Side-chain changes in a minibinder against a calponin-homology domain of Fimbrin-3

The target is a calponin-homology domain of Arabidopsis thaliana Fimbrin-3: DMTDSEIISWANRKVRIMGRKSQIESFKDKSLSSGLFFLDLLWAVEPRVVNWNLVTKGESDDEKRLNATYIVSVARKLGCSVFLLPEDIVEVNQKMILILTASIMYWSL

The starting design is a minibinder of 94 residues: MISREEIRRRMREYRERLERGDFRDLEEARRFLLDVAALLAAFMENTGRSEIESLIFGLYVDSQLENSKDDKELMLAYASSILEWMTETDRRLQ

Here is the predicted structure of the unmutated complex.
Amino acid sequence: DMTDSEIISWANRKVRIMGRKSQIESFKDKSLSSGLFFLDLLWAVEPRVVNWNLVTKGESDDEKRLNATYIVSVARKLGCSVFLLPEDIVEVNQKMILILTASIMYWSL
Amino acid sequence: MISREEIRRRMREYRERLERGDFRDLEEARRFLLDVAALLAAFMENTGRSEIESLIFGLYVDSQLENSKDDKELMLAYASSILEWMTETDRRLQ
Repeated sequence: DMTDSEIISWANRKVRIMGRKSQIESFKDKSLSSGLFFLDLLWAVEPRVVNWNLVTKGESDDEKRLNATYIVSVARKLGCSVFLLPEDIVEVNQKMILILTASIMYWSL
Repeated sequence: MISREEIRRRMREYRERLERGDFRDLEEARRFLLDVAALLAAFMENTGRSEIESLIFGLYVDSQLENSKDDKELMLAYASSILEWMTETDRRLQ
């Protein structure tokens, strides 16, 4: 079993190594509601899967929901384990965020 | 182990039930989510998914049940997300 800290470190490192600047400090990090970190992470594990023209700034509630919906769609298309809803991302449901991050990590190995 | 064709038949049956919306109360919706999760487990066995993937799916289902314990519509949304994942994954494997 990996700890939360180890999974967070992996995700932050993956994003940074691929040239993106976003990072999180915990699975409760309110910045997660924008969806931008997960889109950076998905892009980092498979650059061809994210169309940046479909990504919003994630500032308004509508923009956040669009990004979260796109995250779920992308993860499903990859075959990554995704059994949460966009609302779980926007509301920063800690357990669902942890499981999604771990799912992406396992898929990328 | 049940066949891929039987799994597909049950997937269609469950999707049709979702479309009809014949869920009287929380208990019926919860039973349905559990039935869909059991079908996911059968699908994972049939398609040879690893023990780690099975653990991850179990963690998701546990979170689904906790998040939706008082919300019939959320239970059904989670069930739908499982069925959608299985449909897409089955399509990819063909």

The site centers on a target loop running from Gly79 to Leu85, which offers backbone hydrogen-bonding groups and the nonpolar side chains of Val82, Phe83 and Leu85. Nearby target helices supply Arg76, Lys77, Asp88, Met96, Ile99, Ser103 and Tyr106. The binder meets this surface mainly through helices 3 and 4. All structures and effects on binding described here come from calculation rather than experiment. Each design is built on and compared with the parent sequence, meaning the best one so far, initially the starting design.

The first design, I56V + Y60F, is predicted to be deleterious. In the parent sequence, Tyr60 on binder helix 3 lies against target Val82, Phe83, Met96 and Ile99 and hydrogen-bonds to target Ser103 and the Ser81 backbone. Phenylalanine keeps the packing but, lacking the hydroxyl, makes neither bond. A turn away, the smaller Val56 leaves target Ser103 and Tyr106 for Ser81. Either change could account for the loss.

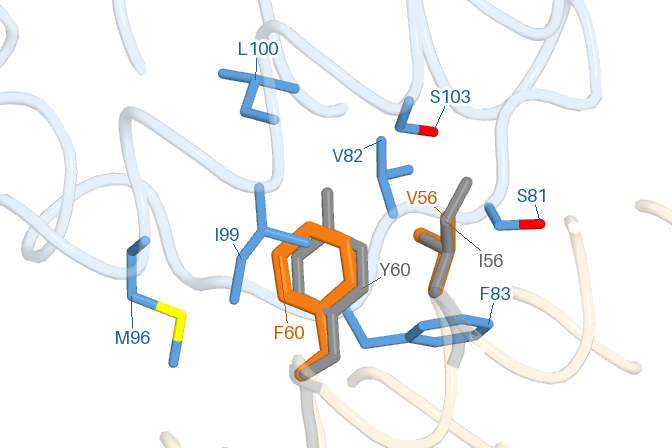
Y60F and I56V near target Ser81, Phe83, Ile99 and Ser103, with old side chains in gray, new ones in orange and target residues in blue. These views use one predicted model apiece and draw its polar contacts as dashes; the text counts only contacts that most of the models share.

The calculation strongly disfavors S50P + Y60Q + R92M. Binder Gln60 bonds to the target backbone at Ser81 and Phe83 but no longer reaches Met96, suggesting that polar contacts do not replace the ring. Proline in the binder loop removes the bond from Ser50 to target Tyr106, and Met92 on helix 4 loses the arginine's bond to the target Arg76 backbone, so the cost may be shared.

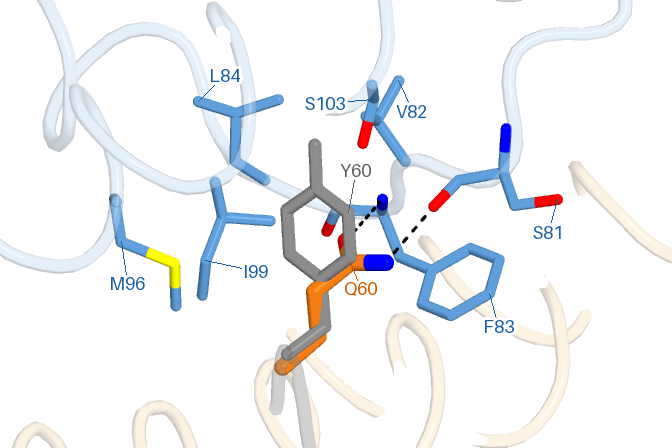
Y60Q beside target Ser81, Val82, Phe83, Met96 and Ile99.

Y60Q + A77K + R92Q gives a predicted loss. Binder Gln60 again gives up target Met96 and Ser103, and Gln92 finds no lasting partner. On helix 4, the new Lys77 keeps the alanine's contact with target Leu85 and adds a salt bridge to target Glu87, which apparently does not offset what is lost.

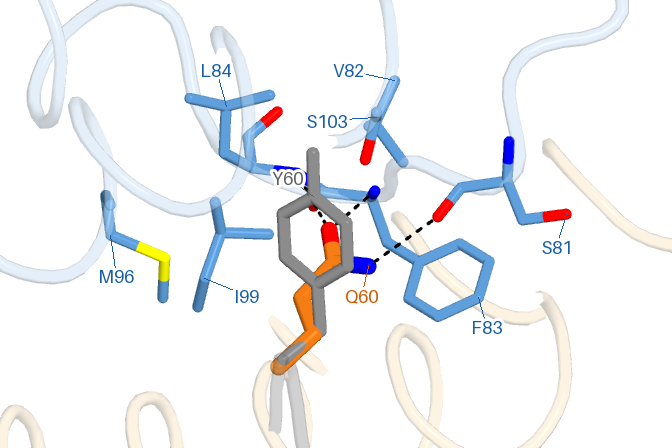
Y60Q with target residues Ser81 to Leu84, Met96 and Ser103.

A77I + I82M is predicted to be neutral, and the parent sequence is retained. On binder helix 4, Ile77 rests on target Leu85 as alanine does, whereas Met82 only grazes target Phe83, against which the isoleucine packs. Binder Glu84 also loses its salt bridge to target Arg76, and binder Trp85 its bond to the target Cys80 backbone. These interactions may be dispensable, or the larger residue at position 77 may compensate.

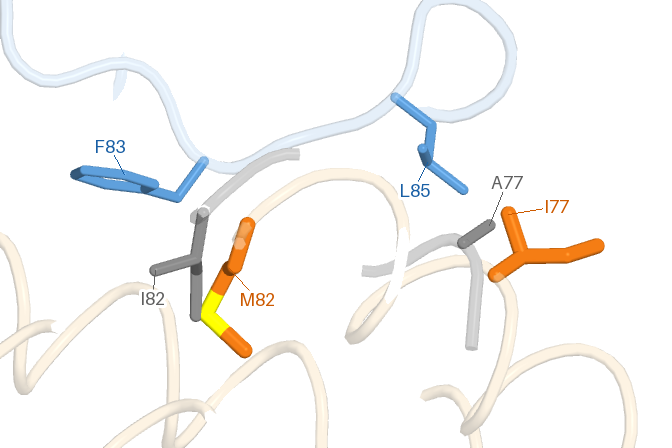
A77I and I82M with target Phe83 and Leu85.

The pair E53Q + I82Y is disfavored by the calculation. Binder Tyr82 still contacts target Phe83, but Gln53 on helix 3 loses the glutamate's packing against target Tyr106. Binder Ile56 also leaves Tyr106, and Tyr60 parts from target Ser81. The bulkier ring may displace neighboring contacts, although its effect cannot be separated from removal of the charge at position 53.

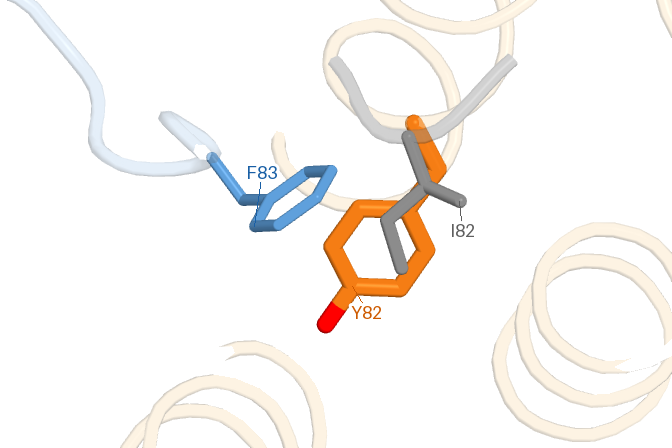
I82Y next to target Phe83.

For L74Y + Y78I, the predicted loss is large. In the parent sequence, Tyr78 on binder helix 4 packs against target Leu85, Asp88 and Met96 and hydrogen-bonds to Asp88, while binder Leu74 only brushes Leu85. The variant cannot be placed reliably on the target, so its contacts are unknown. Isoleucine has neither the reach nor the hydroxyl of tyrosine, making position 78 the likelier cause.

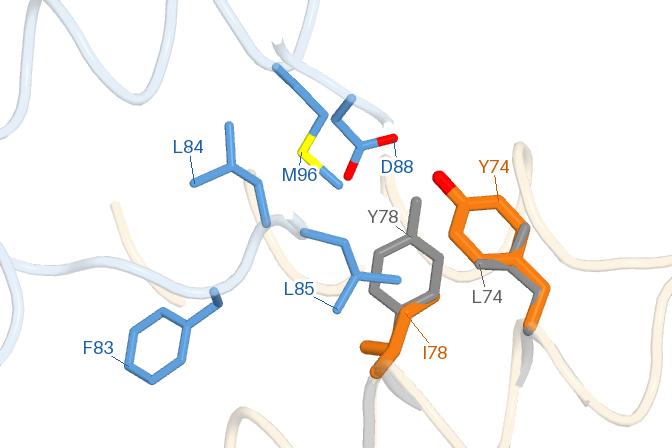
Y78I and L74Y, laid onto the parent pose, near target Leu85, Asp88 and Met96.

R49L + Y60A is predicted to be severely damaging. Binder Ala60 still touches target Phe83 and Ile99, but loses Ser81, Val82, Met96 and the tyrosine's hydrogen bonds, and binder Ser63 also leaves Met96. Arg49 in the binder loop has only a marginal contact with target Gly79, which leucine drops. The space vacated by the ring probably matters more.

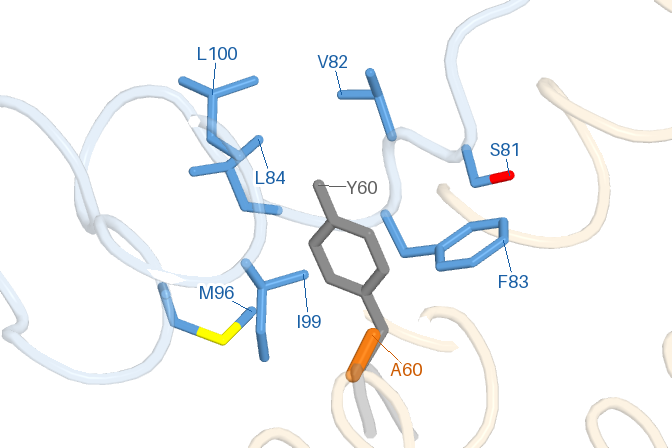
Y60A among target Val82, Phe83, Met96 and Ile99.

Y60S + Y78R is strongly disfavored by the calculation, and no dependable bound arrangement emerges. Both binder tyrosines normally contact target Met96 and the nonpolar part of the loop. Serine is presumably too small to cover that surface, and arginine brings a charge to it, even though it could in principle pair with target Asp88.

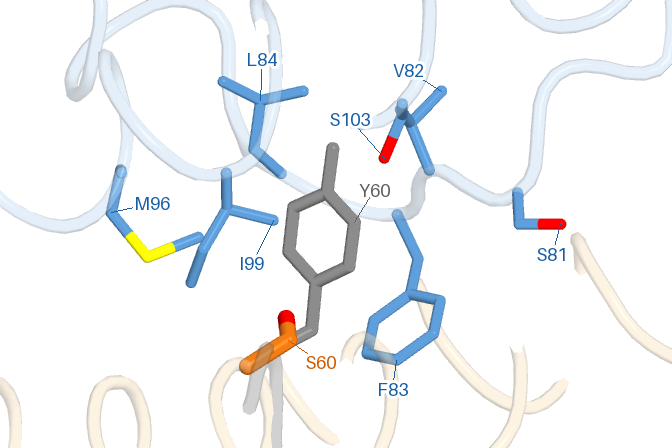
Y60S with target Ser81, Phe83, Met96, Ile99 and Ser103.

A large predicted loss follows from L59I + Y78S. The parent's Leu59, on helix 3, rests against target Ile99, but the variant's placement is too uncertain to show what isoleucine does there. Serine at binder position 78 is the more drastic change, and plausibly cannot span target Leu85, Asp88 and Met96 as tyrosine does.

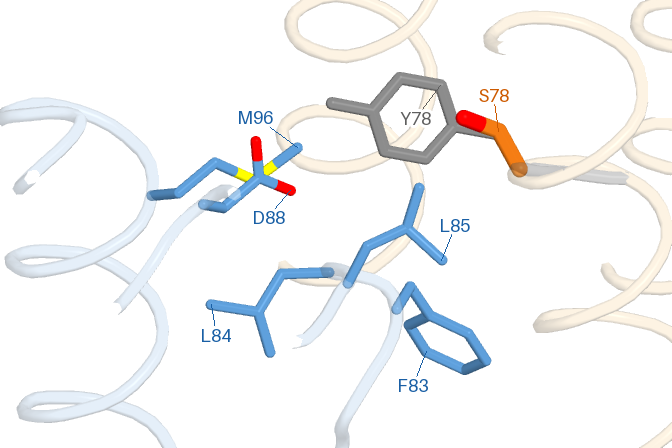
Y78S, superimposed on the parent pose, with target Leu85, Asp88 and Met96.

R49Y + F57L + Q64W is predicted to be deleterious. On binder helix 3, Trp64 preserves the glutamine's bond to the target Phe83 backbone and adds packing on that residue. However, binder Ile56 and Tyr60 both lose target Ser103, as though the indole were accommodated at their expense. Binder positions 49 and 57 make little contact before or after.

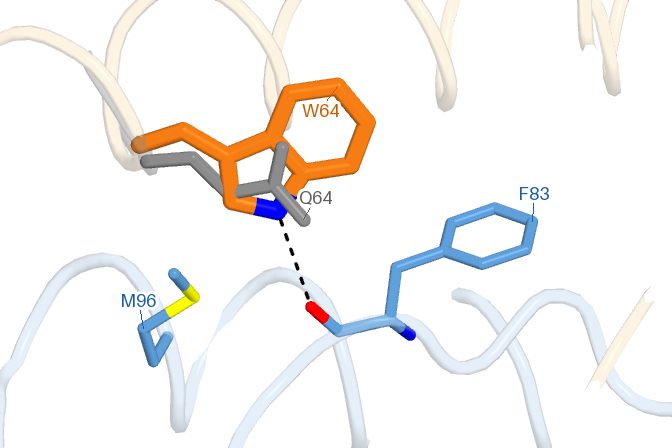
Q64W beside target Phe83 and Met96.

With S63R + I82D, the calculation predicts a large loss. Binder Arg63 trades the serine's packing on target Met96 for a salt bridge to Asp88 and a bond to the Phe83 backbone. Binder Asp82 abandons target Phe83, the binder shifts on the site, and Leu40 on helix 2 loses Phe83 too. A carboxylate is a poor neighbor for a phenyl ring, and arginine may be too long for the serine's place.

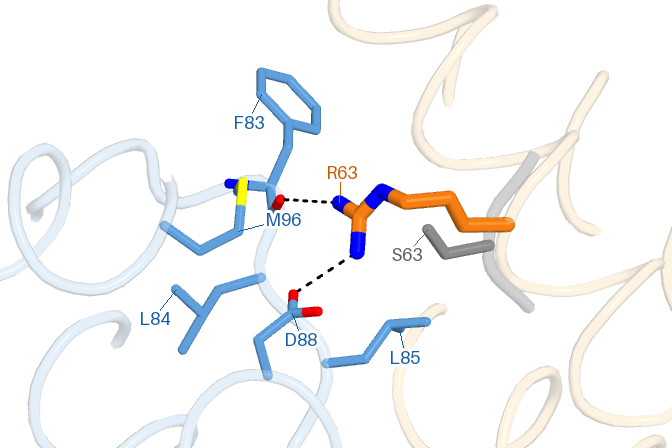
S63R with target Phe83, Asp88 and Met96, the parent binder laid onto the new pose.

Y60H + Q64H is predicted to be damaging. Both binder histidines bond to the target Phe83 backbone, and His64 adds packing against Phe83 and Met96. His60, however, lacks the tyrosine's contacts with target Ser81, Met96 and Ser103. A smaller, more polar ring seems an incomplete substitute at this position.

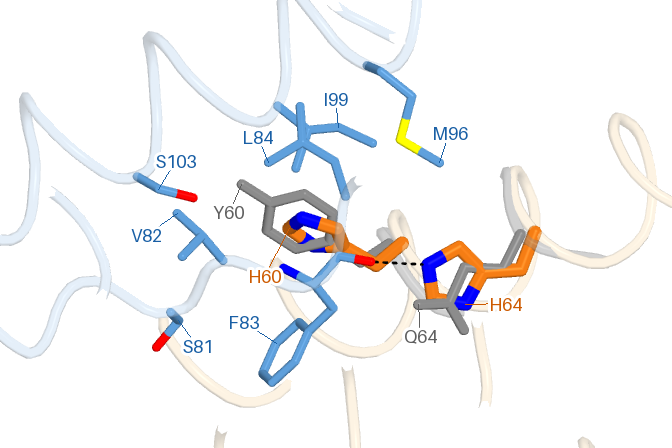
Y60H and Q64H near target Val82, Phe83, Met96 and Ile99.

The calculation disfavors R49Q + W85F. Trp85 on binder helix 4 packs against target Phe83 and donates a hydrogen bond to the target Cys80 backbone. Phenylalanine keeps the packing but has no donor, and the bonds from binder Tyr60 to target Ser103 and from binder Arg92 to target Arg76 also disappear. Since Gln49 forfeits only a faint contact, the missing indole is the more probable cause.

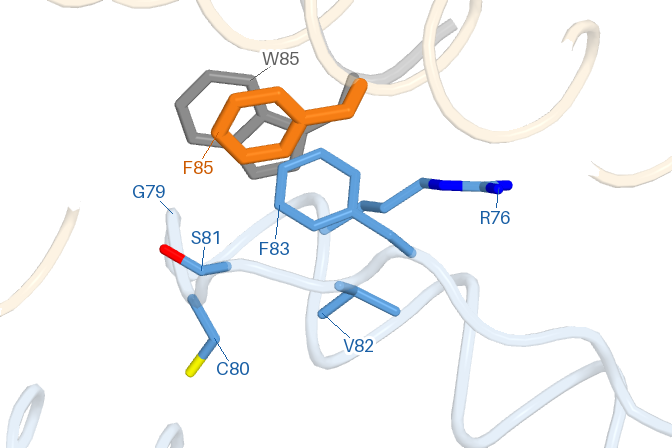
W85F with target Arg76, Cys80, Ser81 and Phe83.

I56Q + W85M is predicted to be highly deleterious. Binder Met85 likewise contacts target Phe83 without bonding to Cys80, while the polar Gln56 keeps target Ser103 but loses Tyr106. Binder Tyr60 also separates from target Ser81. Both replacements of Trp85 are consistent with a preference for a large ring bearing a donor, though neither is tested alone.

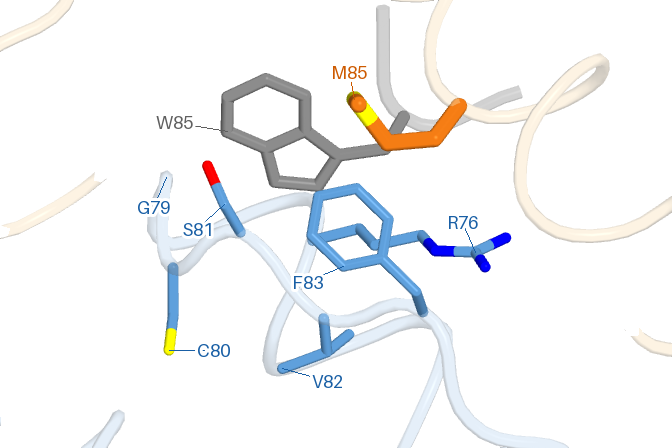
W85M alongside target Arg76 and the loop from Gly79 to Phe83.

E53K + L59F produces a large predicted loss. Binder Lys53 no longer holds target Tyr106, whereas Phe59 stays on target Ile99 as leucine does. These modest differences do not explain the size of the effect, which could reflect either the reversed charge or the added bulk.

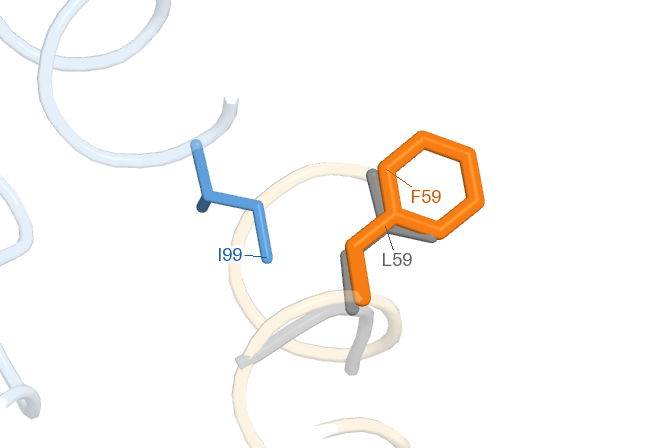
L59F against target Ile99.

E53V + F57I is disfavored by the calculation. Binder Val53 maintains the contact with target Tyr106, and Ile57 on helix 3 packs against target Phe83, which the original phenylalanine hardly reaches. The contacts offer no reason for the loss, although this design again removes the acid at position 53.

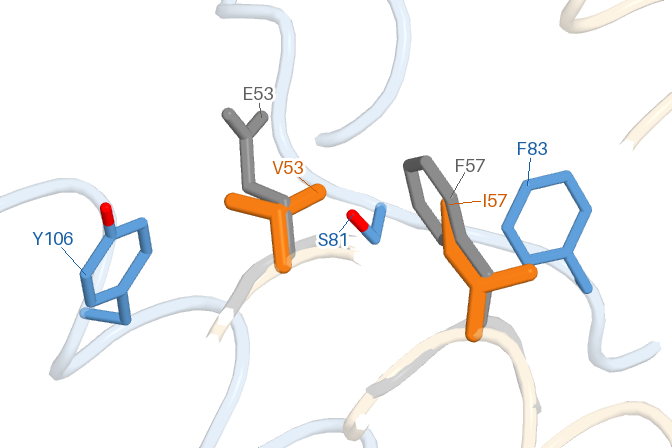
F57I and E53V with target Ser81, Phe83 and Tyr106.

I52F + I56Y + Y78K is predicted to be severely damaging and yields no trustworthy model of the complex. The two binder isoleucines lie against target Tyr106 in the parent sequence, and aromatic replacements may crowd it. Lysine at binder position 78, like arginine, offers a charge for target Asp88 but no ring for Leu85 and Met96.

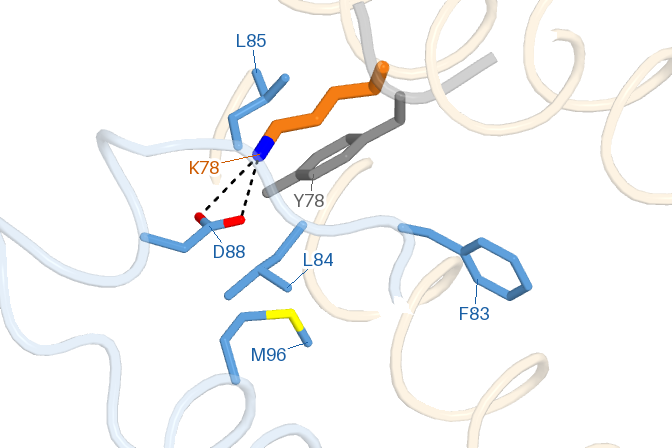
Y78K near target Leu85, Asp88 and Met96.

E53D + R92Q is predicted to be beneficial, and both changes enter the parent sequence. Binder Asp53 keeps the negative charge but leaves target Tyr106 and lightly touches Ser81. Binder Gln92 bonds to the backbone of target Lys77, where arginine bonds to that of Arg76. R92Q also occurs in the disfavored Y60Q + A77K + R92Q design, without this bond, so its effect may depend on context and neither change can take sole credit.

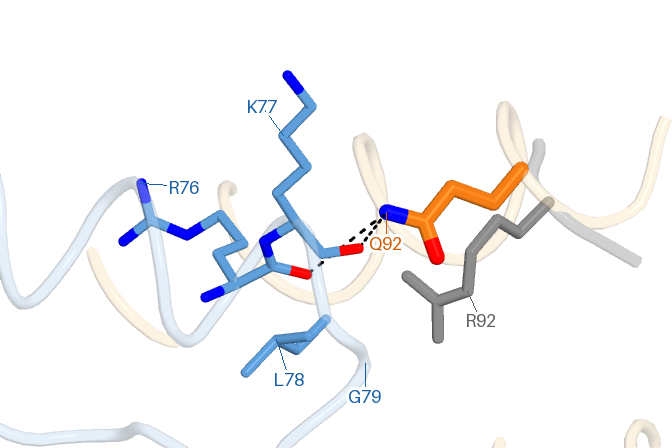
R92Q beside target Arg76, Lys77, Leu78 and Gly79.

On this new parent sequence, F57R + A77P + E84D gives a predicted gain and is carried forward. The changed residues explain little: binder Arg57 remains at the fringe of target Phe83, Pro77 keeps the contact with target Leu85, and the shorter Asp84 gives up the salt bridge to target Arg76. Elsewhere, binder Arg49 and Asp53 gain hydrogen bonds to target Ser81, Tyr60 exchanges target Ser81 for Leu84, and Ile56 leaves target Tyr106. The gain may arise from this resettling around the target loop.

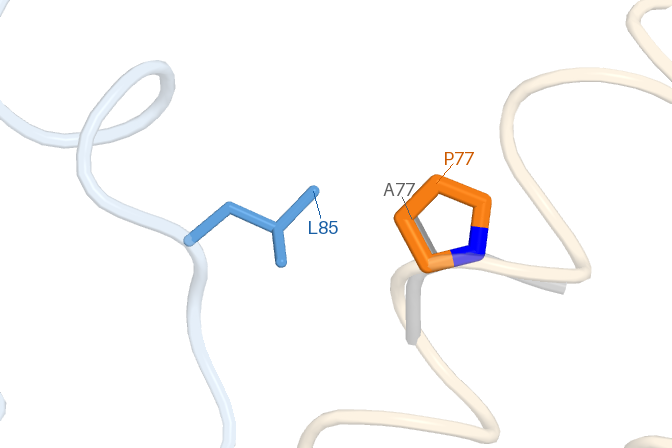
A77P next to target Leu85.

The best design overall carries E53D + F57R + A77P + E84D + R92Q, is favored over the start by the calculation and has a confidently predicted interface: MISREEIRRRMREYRERLERGDFRDLEEARRFLLDVAALLAAFMENTGRSEIDSLIRGLYVDSQLENSKDDKELMLPYASSILDWMTETDRQLQ

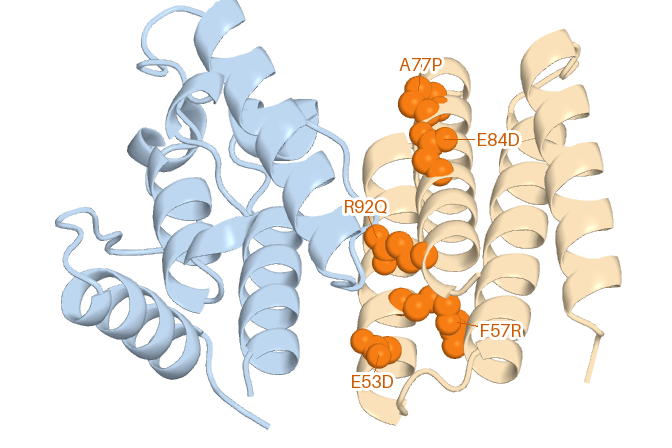
The whole final complex, with the target in pale blue, the binder in pale orange and side chains that differ from the start as orange spheres.

The predictions favor a binder that surrounds target Phe83 with nonpolar side chains and places aromatic residues capable of hydrogen bonding along the loop. Binder Tyr60 covers target Val82, Phe83, Leu84, Met96 and Ile99, and in the final model bonds to the Leu100 backbone. Binder Tyr78 joins target Leu85, Asp88 and Met96, and binder Trp85 links target Phe83 with the Cys80 backbone. Every design replacing one of these three is disfavored, always alongside other changes, and none lacking Tyr78 can be placed reliably. Binder Leu40, Met44 and Ile82 complete the packing on target Phe83, while Ile52, Ile56 and Leu59 meet target Tyr106, Ser103 and Ile99, respectively.

Around this core, the favored design uses polar binder residues: Arg49 and Asp53 toward target Ser81, Gln64 toward the Phe83 backbone, Asn67 toward Asn93 and Gln92 toward the Lys77 backbone. Binder position 53 appears to prefer an acid, and position 77 accepts alanine, isoleucine or proline. The predictions argue against shrinking the three aromatic residues, placing charges at binder positions 63, 78 or 82, and adding salt bridges or bulky rings at the expense of existing packing.